# Side-chain changes in a minibinder against a lytic transglycosylase domain-containing protein

The target was a lytic transglycosylase domain-containing protein from the Burkholderia cepacia complex.

Target sequence: MWIRFLSVWLTATFLVVQPRAALADCFDDAASFHHVNPVILRAIAIVESGGKTDATNRNSNGSVDYGMMQINSIHLPSLARYGIGKADLYNGCKSVYLGAWILRRSIDRYGNTWEAVGTYNSSTPVYRDRYAAKIKAMVNRLLTQGNGDQK

Starting minibinder sequence: MSEEFSDRFMIAVHIVKGGGPNPSEKDIERLEALMKEAESLSPEDKERVLEVARRAFKNNPRVRKRLGL

Structure prediction before any mutation:
């Protein structure tokens, strides 16, 4: 009984499967590395982009938000000094690690609070607090969906 | 350690981590160059850079070997 591999089909299958599996693991790994809540990171991804890696949104001040975690173009000059470009911001796992780092910086500055989560979006109190409420509601929805099928 | 260097280093770490088990050679080389640049930092800052890299690549022996960890 001999197993034969069709190399053409295996190559295509590898490319499709690998990126999606790596993305699922990245939320937990990024959260563990930065000591942030992985459900909050998932909630941010959903609120910012619906979890879409190719999301692009223009802000009223002319800046652009890129990728699943909506990393702002203000970071591009720092990235460009090291040859790291806009294309990296559309990579799902890279976006998650960068987003977790930004969230960690907010928590370090403002404390482990919903205010700090709000500063992911804006430091302006009305927009900060509105965003924090959106993320909090999404976290509750994610946790309830995990438990909602039992009873 | 300057905020500018700290940001460049953390960005490079995250770009390599986001590449998964087999990051691109280009991304590893950029991080390696930053690790070399870090050799001129104070002993305290150099150890801080090393600790971040060890923790980031705990489960990636290929990257650790390239970085001398």
């Amino acid at each position: 009984m001999w197993i034969r591999f069709l190399s053409v089909w295996l190559t295509a299958t590898f490319l499709v499967v690998q990126p999606r599996a790596a993305l699922a693991d990245c939320f937990d790994d990024a959260a563990s590395f930065h000591h942030v809540n992985p459900v909050i990171l998932r909630a941010i991804a959903i609120v910012e982009s619906g979890g879409k890696t190719d999301a692009t949104n223009r802000n009223s001040n002319g800046s652009v938000d890129y990728g699943m975690m909506q990393i702002n173009s203000i970071h591009l000059p720092s990235l460009a000094r090291y040859g790291i470009g806009k294309a990296d911001l559309y990579n799902g796992c890279k976006s998650v690690y960068l987003g977790a780092w930004i969230l960690r910086r907010s928590i370090d500055r403002y404390g482990n609070t919903w205010e700090a989560v709000g500063t992911y979006n804006s430091s302006t109190p009305v927009y900060r607090d509105r965003y924090a409420a959106k993320i909090k509601a999404m976290v509750n929805r994610l946790l309830t969906q995990g438990n909602g099928d039992q009873k | 350690m300057s905020e500018e260097f700290s940001d460049r280093f953390m960005i490079a770490v995250h770009i390599v981590k986001g590449g998964g088990p087999n990051p691109s050679e280009k991304d590893i080389e950029r991080l390696e160059a930053l690790m070399k640049e870090a050799e001129s930092l104070s002993p305290e800052d150099k150890e801080r850079v090393l600790e971040v890299a060890r923790r980031a690549f705990k489960n990636n022996p290929r990257v650790r070997k390239r970085l001398g960890l």

All structures and binding effects described here were computed, and experiments would be needed to confirm them.

## The periphery, in binder helices 4 and 2

What the first change, R66→M in helix 4, did to predicted binding was improve it. Neither side chain touched the target steadily, and although binder I11 gained packing against target L98, the contacts offered no direct explanation. This variant became the working design, the basis for further changes and comparisons.

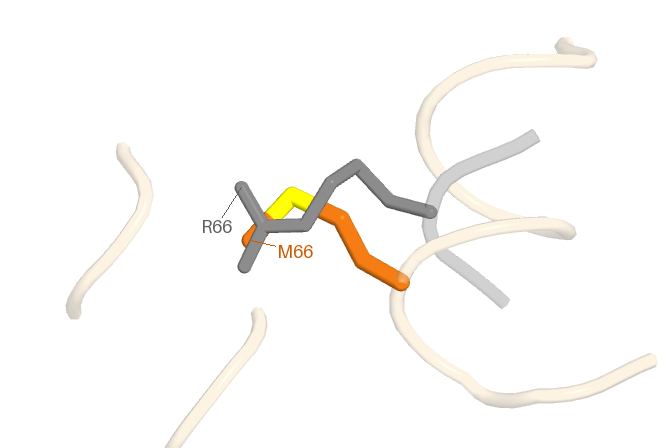
R66→M, with the old side chain gray and the new one orange; target residues, blue where drawn, are too distant to appear. Dashes in these pictures mark polar contacts in a single prediction; the discussion ignores those that don't recur across predictions.

The next trial considered R64→A, also in helix 4, which tended to worsen modelled binding and was set aside. Position 64 had no steady target contact in either form. Elsewhere, binder R8 lost a hydrogen bond to target Y82 while binder I11 gained packing there, so the effect was presumably indirect.

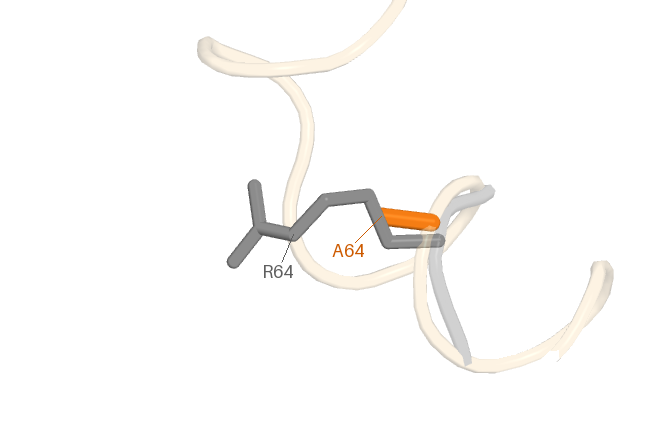
R64→A, with the old binder laid onto the new pose and no target residue near enough to draw.

With I28→V in helix 2, the predicted grip on the target loosened, and isoleucine was retained. Neither residue made lasting contact with the target, so the interface did not explain the cost of removing one carbon.

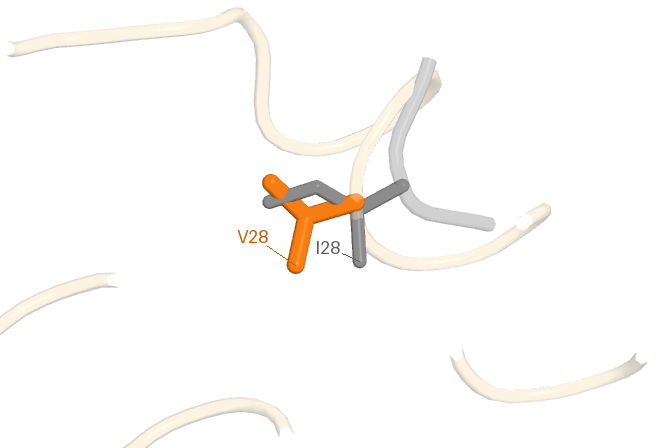
I28→V, with no target residue near enough to draw.

## The faces of binder helices 1, 2 and 3

Incorporating M10→V in helix 1 reduced the computed affinity. Methionine had packed against target W101, whereas valine only grazed target F33, H34 and W101. Other binder residues gained packing against F33, but binder R55 lost its hydrogen bond to that residue's backbone. Valine was probably too short to rest firmly against the tryptophan, and M10 stayed.

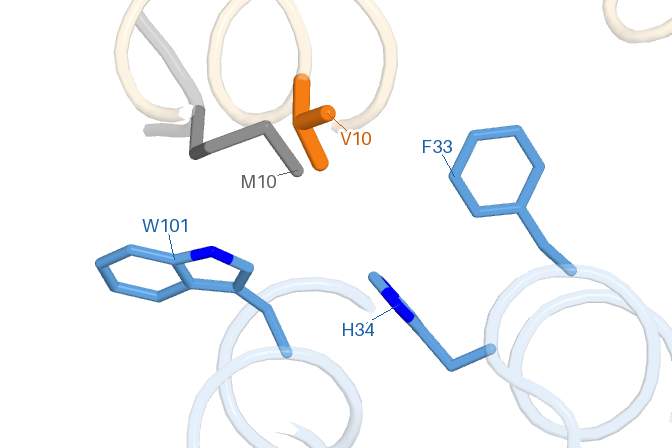
M10→V beside target F33, H34 and W101.

The helix 1 pair I11→W/K17→D rendered the binder far less sticky toward the target in the predictions, and was discarded. Binder I11 had lain against target L79, L98 and W101, and binder K17 against target F33 and Y97, but the variant could not be placed reliably. Tryptophan may have crowded its site, or aspartate may have lacked the reach of lysine; the trial did not separate these possibilities.

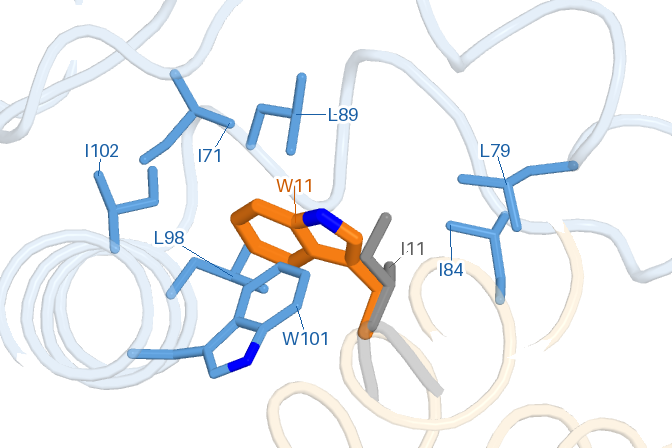
I11→W, with the variant laid onto the earlier design's pose, among target residues including L79, I84, L98 and W101.

Relative to the working design, R30→Y in helix 2 made an essentially equivalent predicted binder and was not adopted. Arginine had hydrogen-bonded to the backbone of target Y82 and G83 and packed against both, while tyrosine lay against target L79, Y82 and I84. The hydrophobic contact plausibly offset the lost hydrogen bonds.

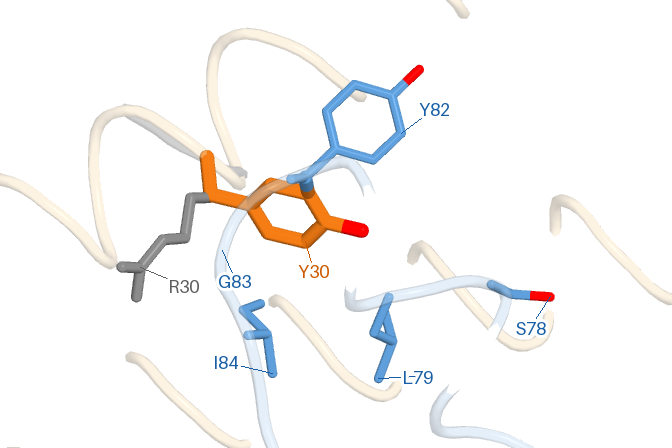
R30→Y beside target S78, L79, Y82, G83 and I84.

The effect of D27→W, also in helix 2, was to reduce predicted binding greatly. Aspartate had formed a salt bridge with target K94, despite the like charge of target D88 nearby. Tryptophan gave no dependable bound arrangement, suggesting that the site needed the charge or could not accept the bulk. D27 was kept.

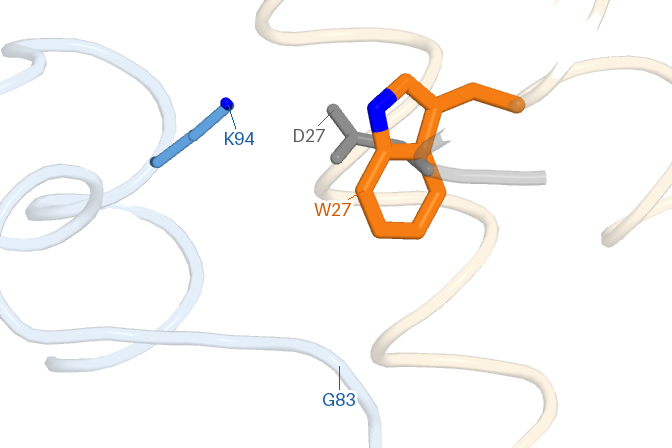
D27→W beside target G83 and K94.

Next came R55→V in helix 3, which sharply worsened computed binding and was dropped. Arginine had both packed against target F33 and hydrogen-bonded to its backbone. A valine side chain cannot donate that bond and has little reach, a likely cause, although the variant's position on the target was too uncertain to assign contacts.

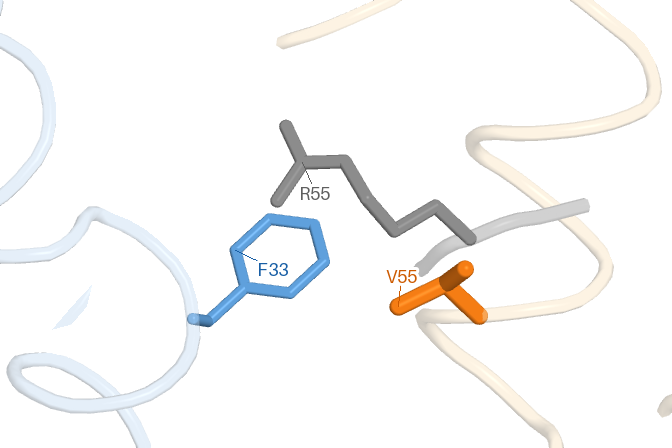
R55→V beside target F33.

## Helix 1 and the target's aromatic residues

With H14→A/K17→F, the modelled grip loosened greatly, and neither change was kept. Binder H14 had hydrogen-bonded to target H34 and packed against target Y97, L98 and W101, while binder K17 had rested on target F33 and Y97. No trustworthy complex emerged. Alanine may have left a gap, but phenylalanine could equally have fitted poorly.

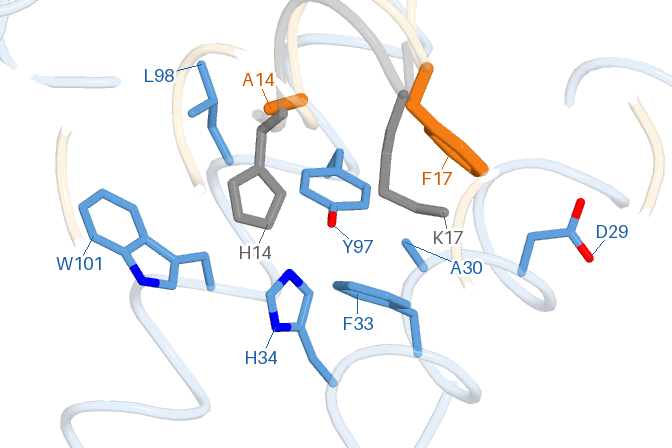
H14→A/K17→F among target residues including F33, H34, Y97, L98 and W101.

Incorporating H14→I boosted predicted affinity by a large margin. Isoleucine gave up the hydrogen bond to target H34, but kept the packing against target Y97, L98 and W101 and added F33. Binder M10 also gained contact with target F33 and H34. A compact, branched side chain apparently fitted well among these rings, and the variant became the working design.

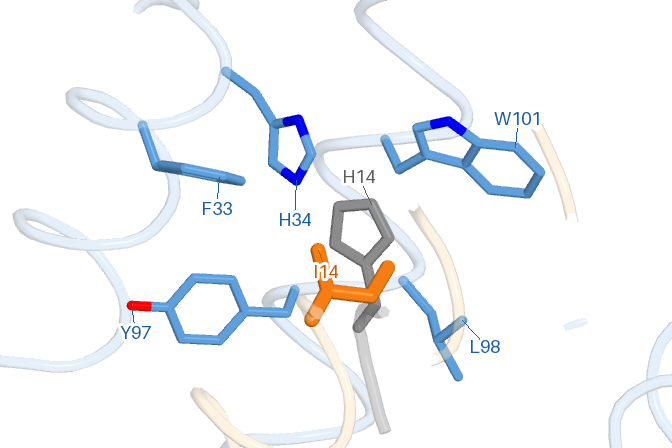
H14→I among target F33, H34, Y97, L98 and W101.

E4→D, near the start of helix 1, left the modelled binder about as sticky as before. Glutamate had merely brushed target Y82, whereas aspartate hydrogen-bonded to it and formed a salt bridge with target R81. Such polar contacts may barely repay the cost of displacing water, and the change was not carried forward.

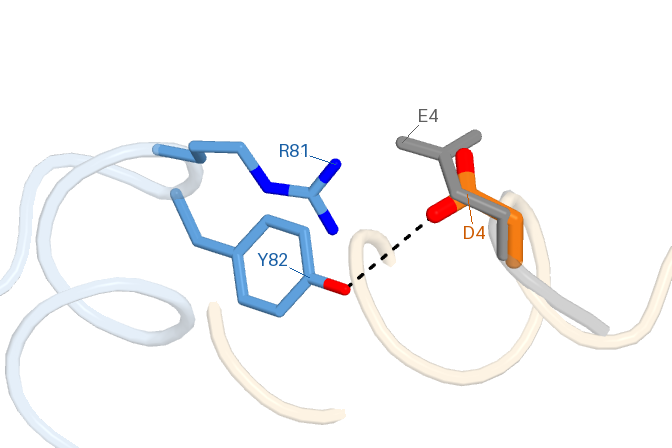
E4→D beside target R81 and Y82.

Compared with the working design, R8→W, one turn along, gave a roughly equivalent predicted binder. Tryptophan preserved the packing against target Y82 and added S78. Binder R30 and L34 gained contact with Y82 as binder I11 lost it, so packing seemed mainly to have been redistributed. R8 remained.

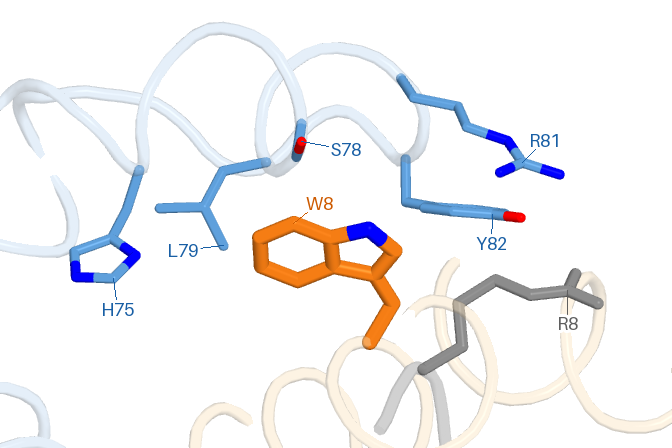
R8→W beside target H75, S78, L79, R81 and Y82.

What I14→N/R64→A did to computed binding was improve it, and both changes entered the working design. Asparagine restored the hydrogen bond to target H34 and still packed against target Y97 and L98, though no longer against F33 or W101. Binder position 64 still had no steady contact. The hydrogen bond was an attractive explanation, since R64→A had been unfavorable earlier, but neither change was tested alone in this background.

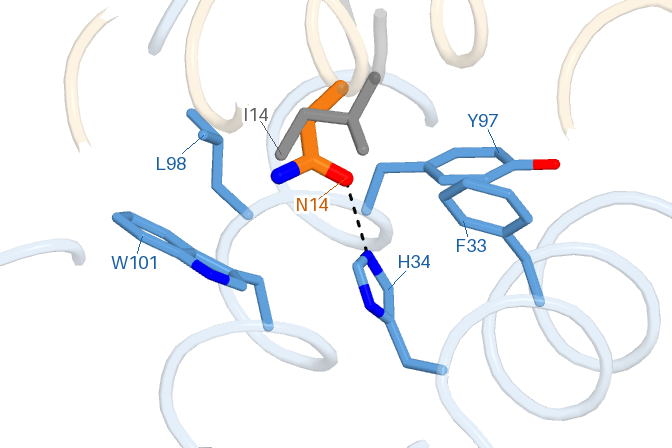
I14→N among target F33, H34, Y97, L98 and W101.

## Around target F33, K94 and W101

The following trial considered G19→Q/A56→Y, in helices 1 and 3, which markedly worsened predicted binding and was rejected. Glutamine packed against target K94, which glycine had scarcely reached, and tyrosine took over alanine's contact with target F33. Meanwhile, binder R8 and I11 both lost target Y82, and I11 also lost target I84. Added bulk at either site may have displaced helix 1.

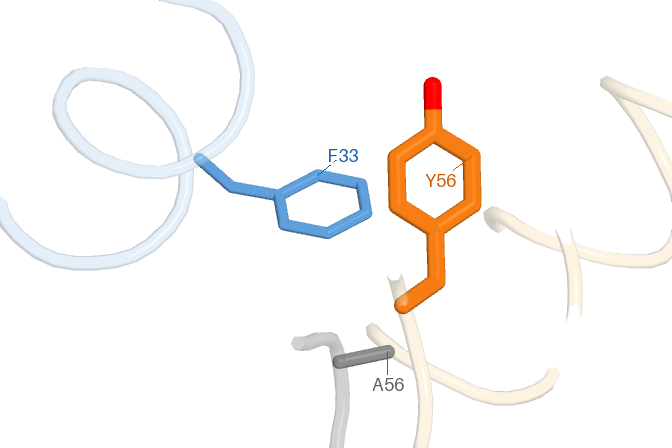
A56→Y beside target F33.

The computed grip of the N14→M variant loosened greatly, so asparagine stayed. Methionine packed against target H34, Y97, L98 and W101 but made no hydrogen bond to H34. Isoleucine had done well without that bond, so its loss was unlikely to be the whole cause; the length and flexibility of methionine probably also suited the site poorly.

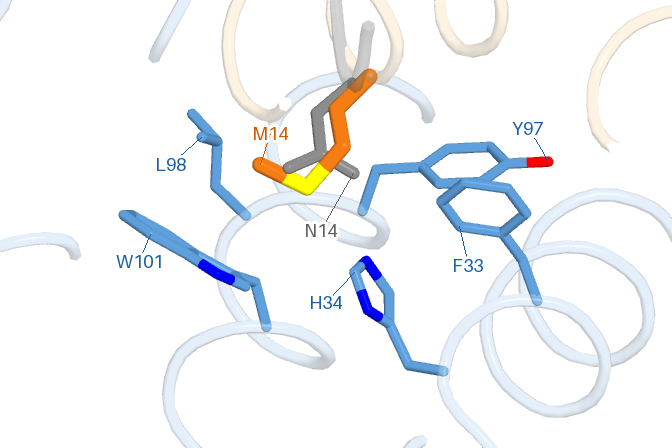
N14→M among target F33, H34, Y97, L98 and W101.

Incorporating I11→P/I15→K in helix 1 steeply reduced the expected affinity, and the pair was abandoned. Proline kept contact with target I84 and W101 but lost L76 and Y82, and binder D7 no longer packed against W101. Lysine lost isoleucine's contact with target K94, while gaining a salt bridge to target D88 and a hydrogen bond to the backbone of target G83. Proline may have distorted the helix, although a penalty from lysine could not be excluded.

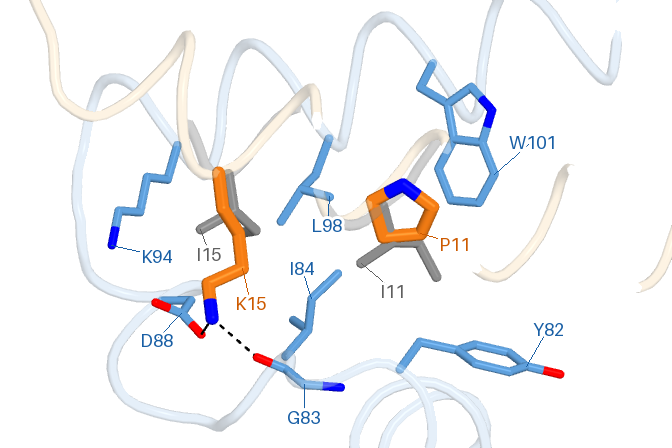
I11→P/I15→K among target residues including Y82, G83, I84, D88, K94 and W101.

D7→L/D27→E, in helices 1 and 2, was predicted to render the binder less sticky toward the target, and was not kept. Leucine still packed against target W101 but forfeited the salt bridge to target R105. Glutamate preserved the bridge to target K94 and remained near target D88. The missing charge pair was a plausible cause, but the changes were not separated, and binder I11 also lost contact with target Y82 and I84.

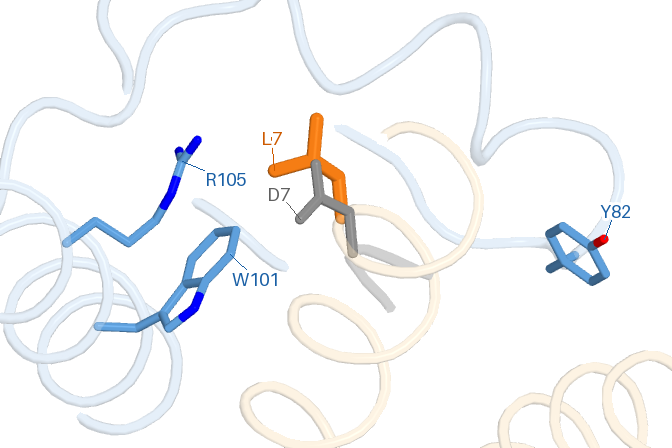
D7→L beside target Y82, W101 and R105.

## The interface as a whole

The best design overall carried H14→N/R64→A/R66→M. It was predicted to bind far better than the starting design, and its interface was modelled with confidence.

Final sequence: MSEEFSDRFMIAVNIVKGGGPNPSEKDIERLEALMKEAESLSPEDKERVLEVARRAFKNNPRVAKMLGL

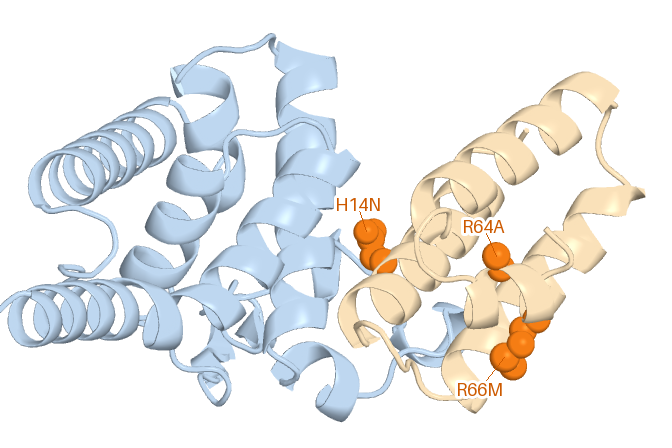
The final complex, with the target pale blue, the binder pale orange and the side chains that differ from the start as orange spheres.

The predictions favored a binder whose first helix lay across the target's aromatic and aliphatic residues. This placed a long nonpolar side chain, binder M10, against target W101, and branched ones, binder I11 and I15, around target I84, while binder V13 and K17 met target F33. Binder position 14 appeared to need a compact residue: isoleucine for packing or, in the best design, asparagine bonded to target H34. Histidine and methionine were less favored.

Around this core, the favored designs kept acidic binder residues opposite target R105 (E3 and D7) and target K94 (D27), along with binder R55, which reached the backbone of target F33. Binder positions 4, 8 and 30 each accepted a substitution without predicted gain, whereas positions 28, 64 and 66 mattered without steady target contact. The predictions argued against valine at binder positions 10, 28 or 55 and tryptophan at 27. From paired changes only, they also cautioned against tryptophan or proline at 11, replacing D7, I15 or K17, and enlarging G19 and A56.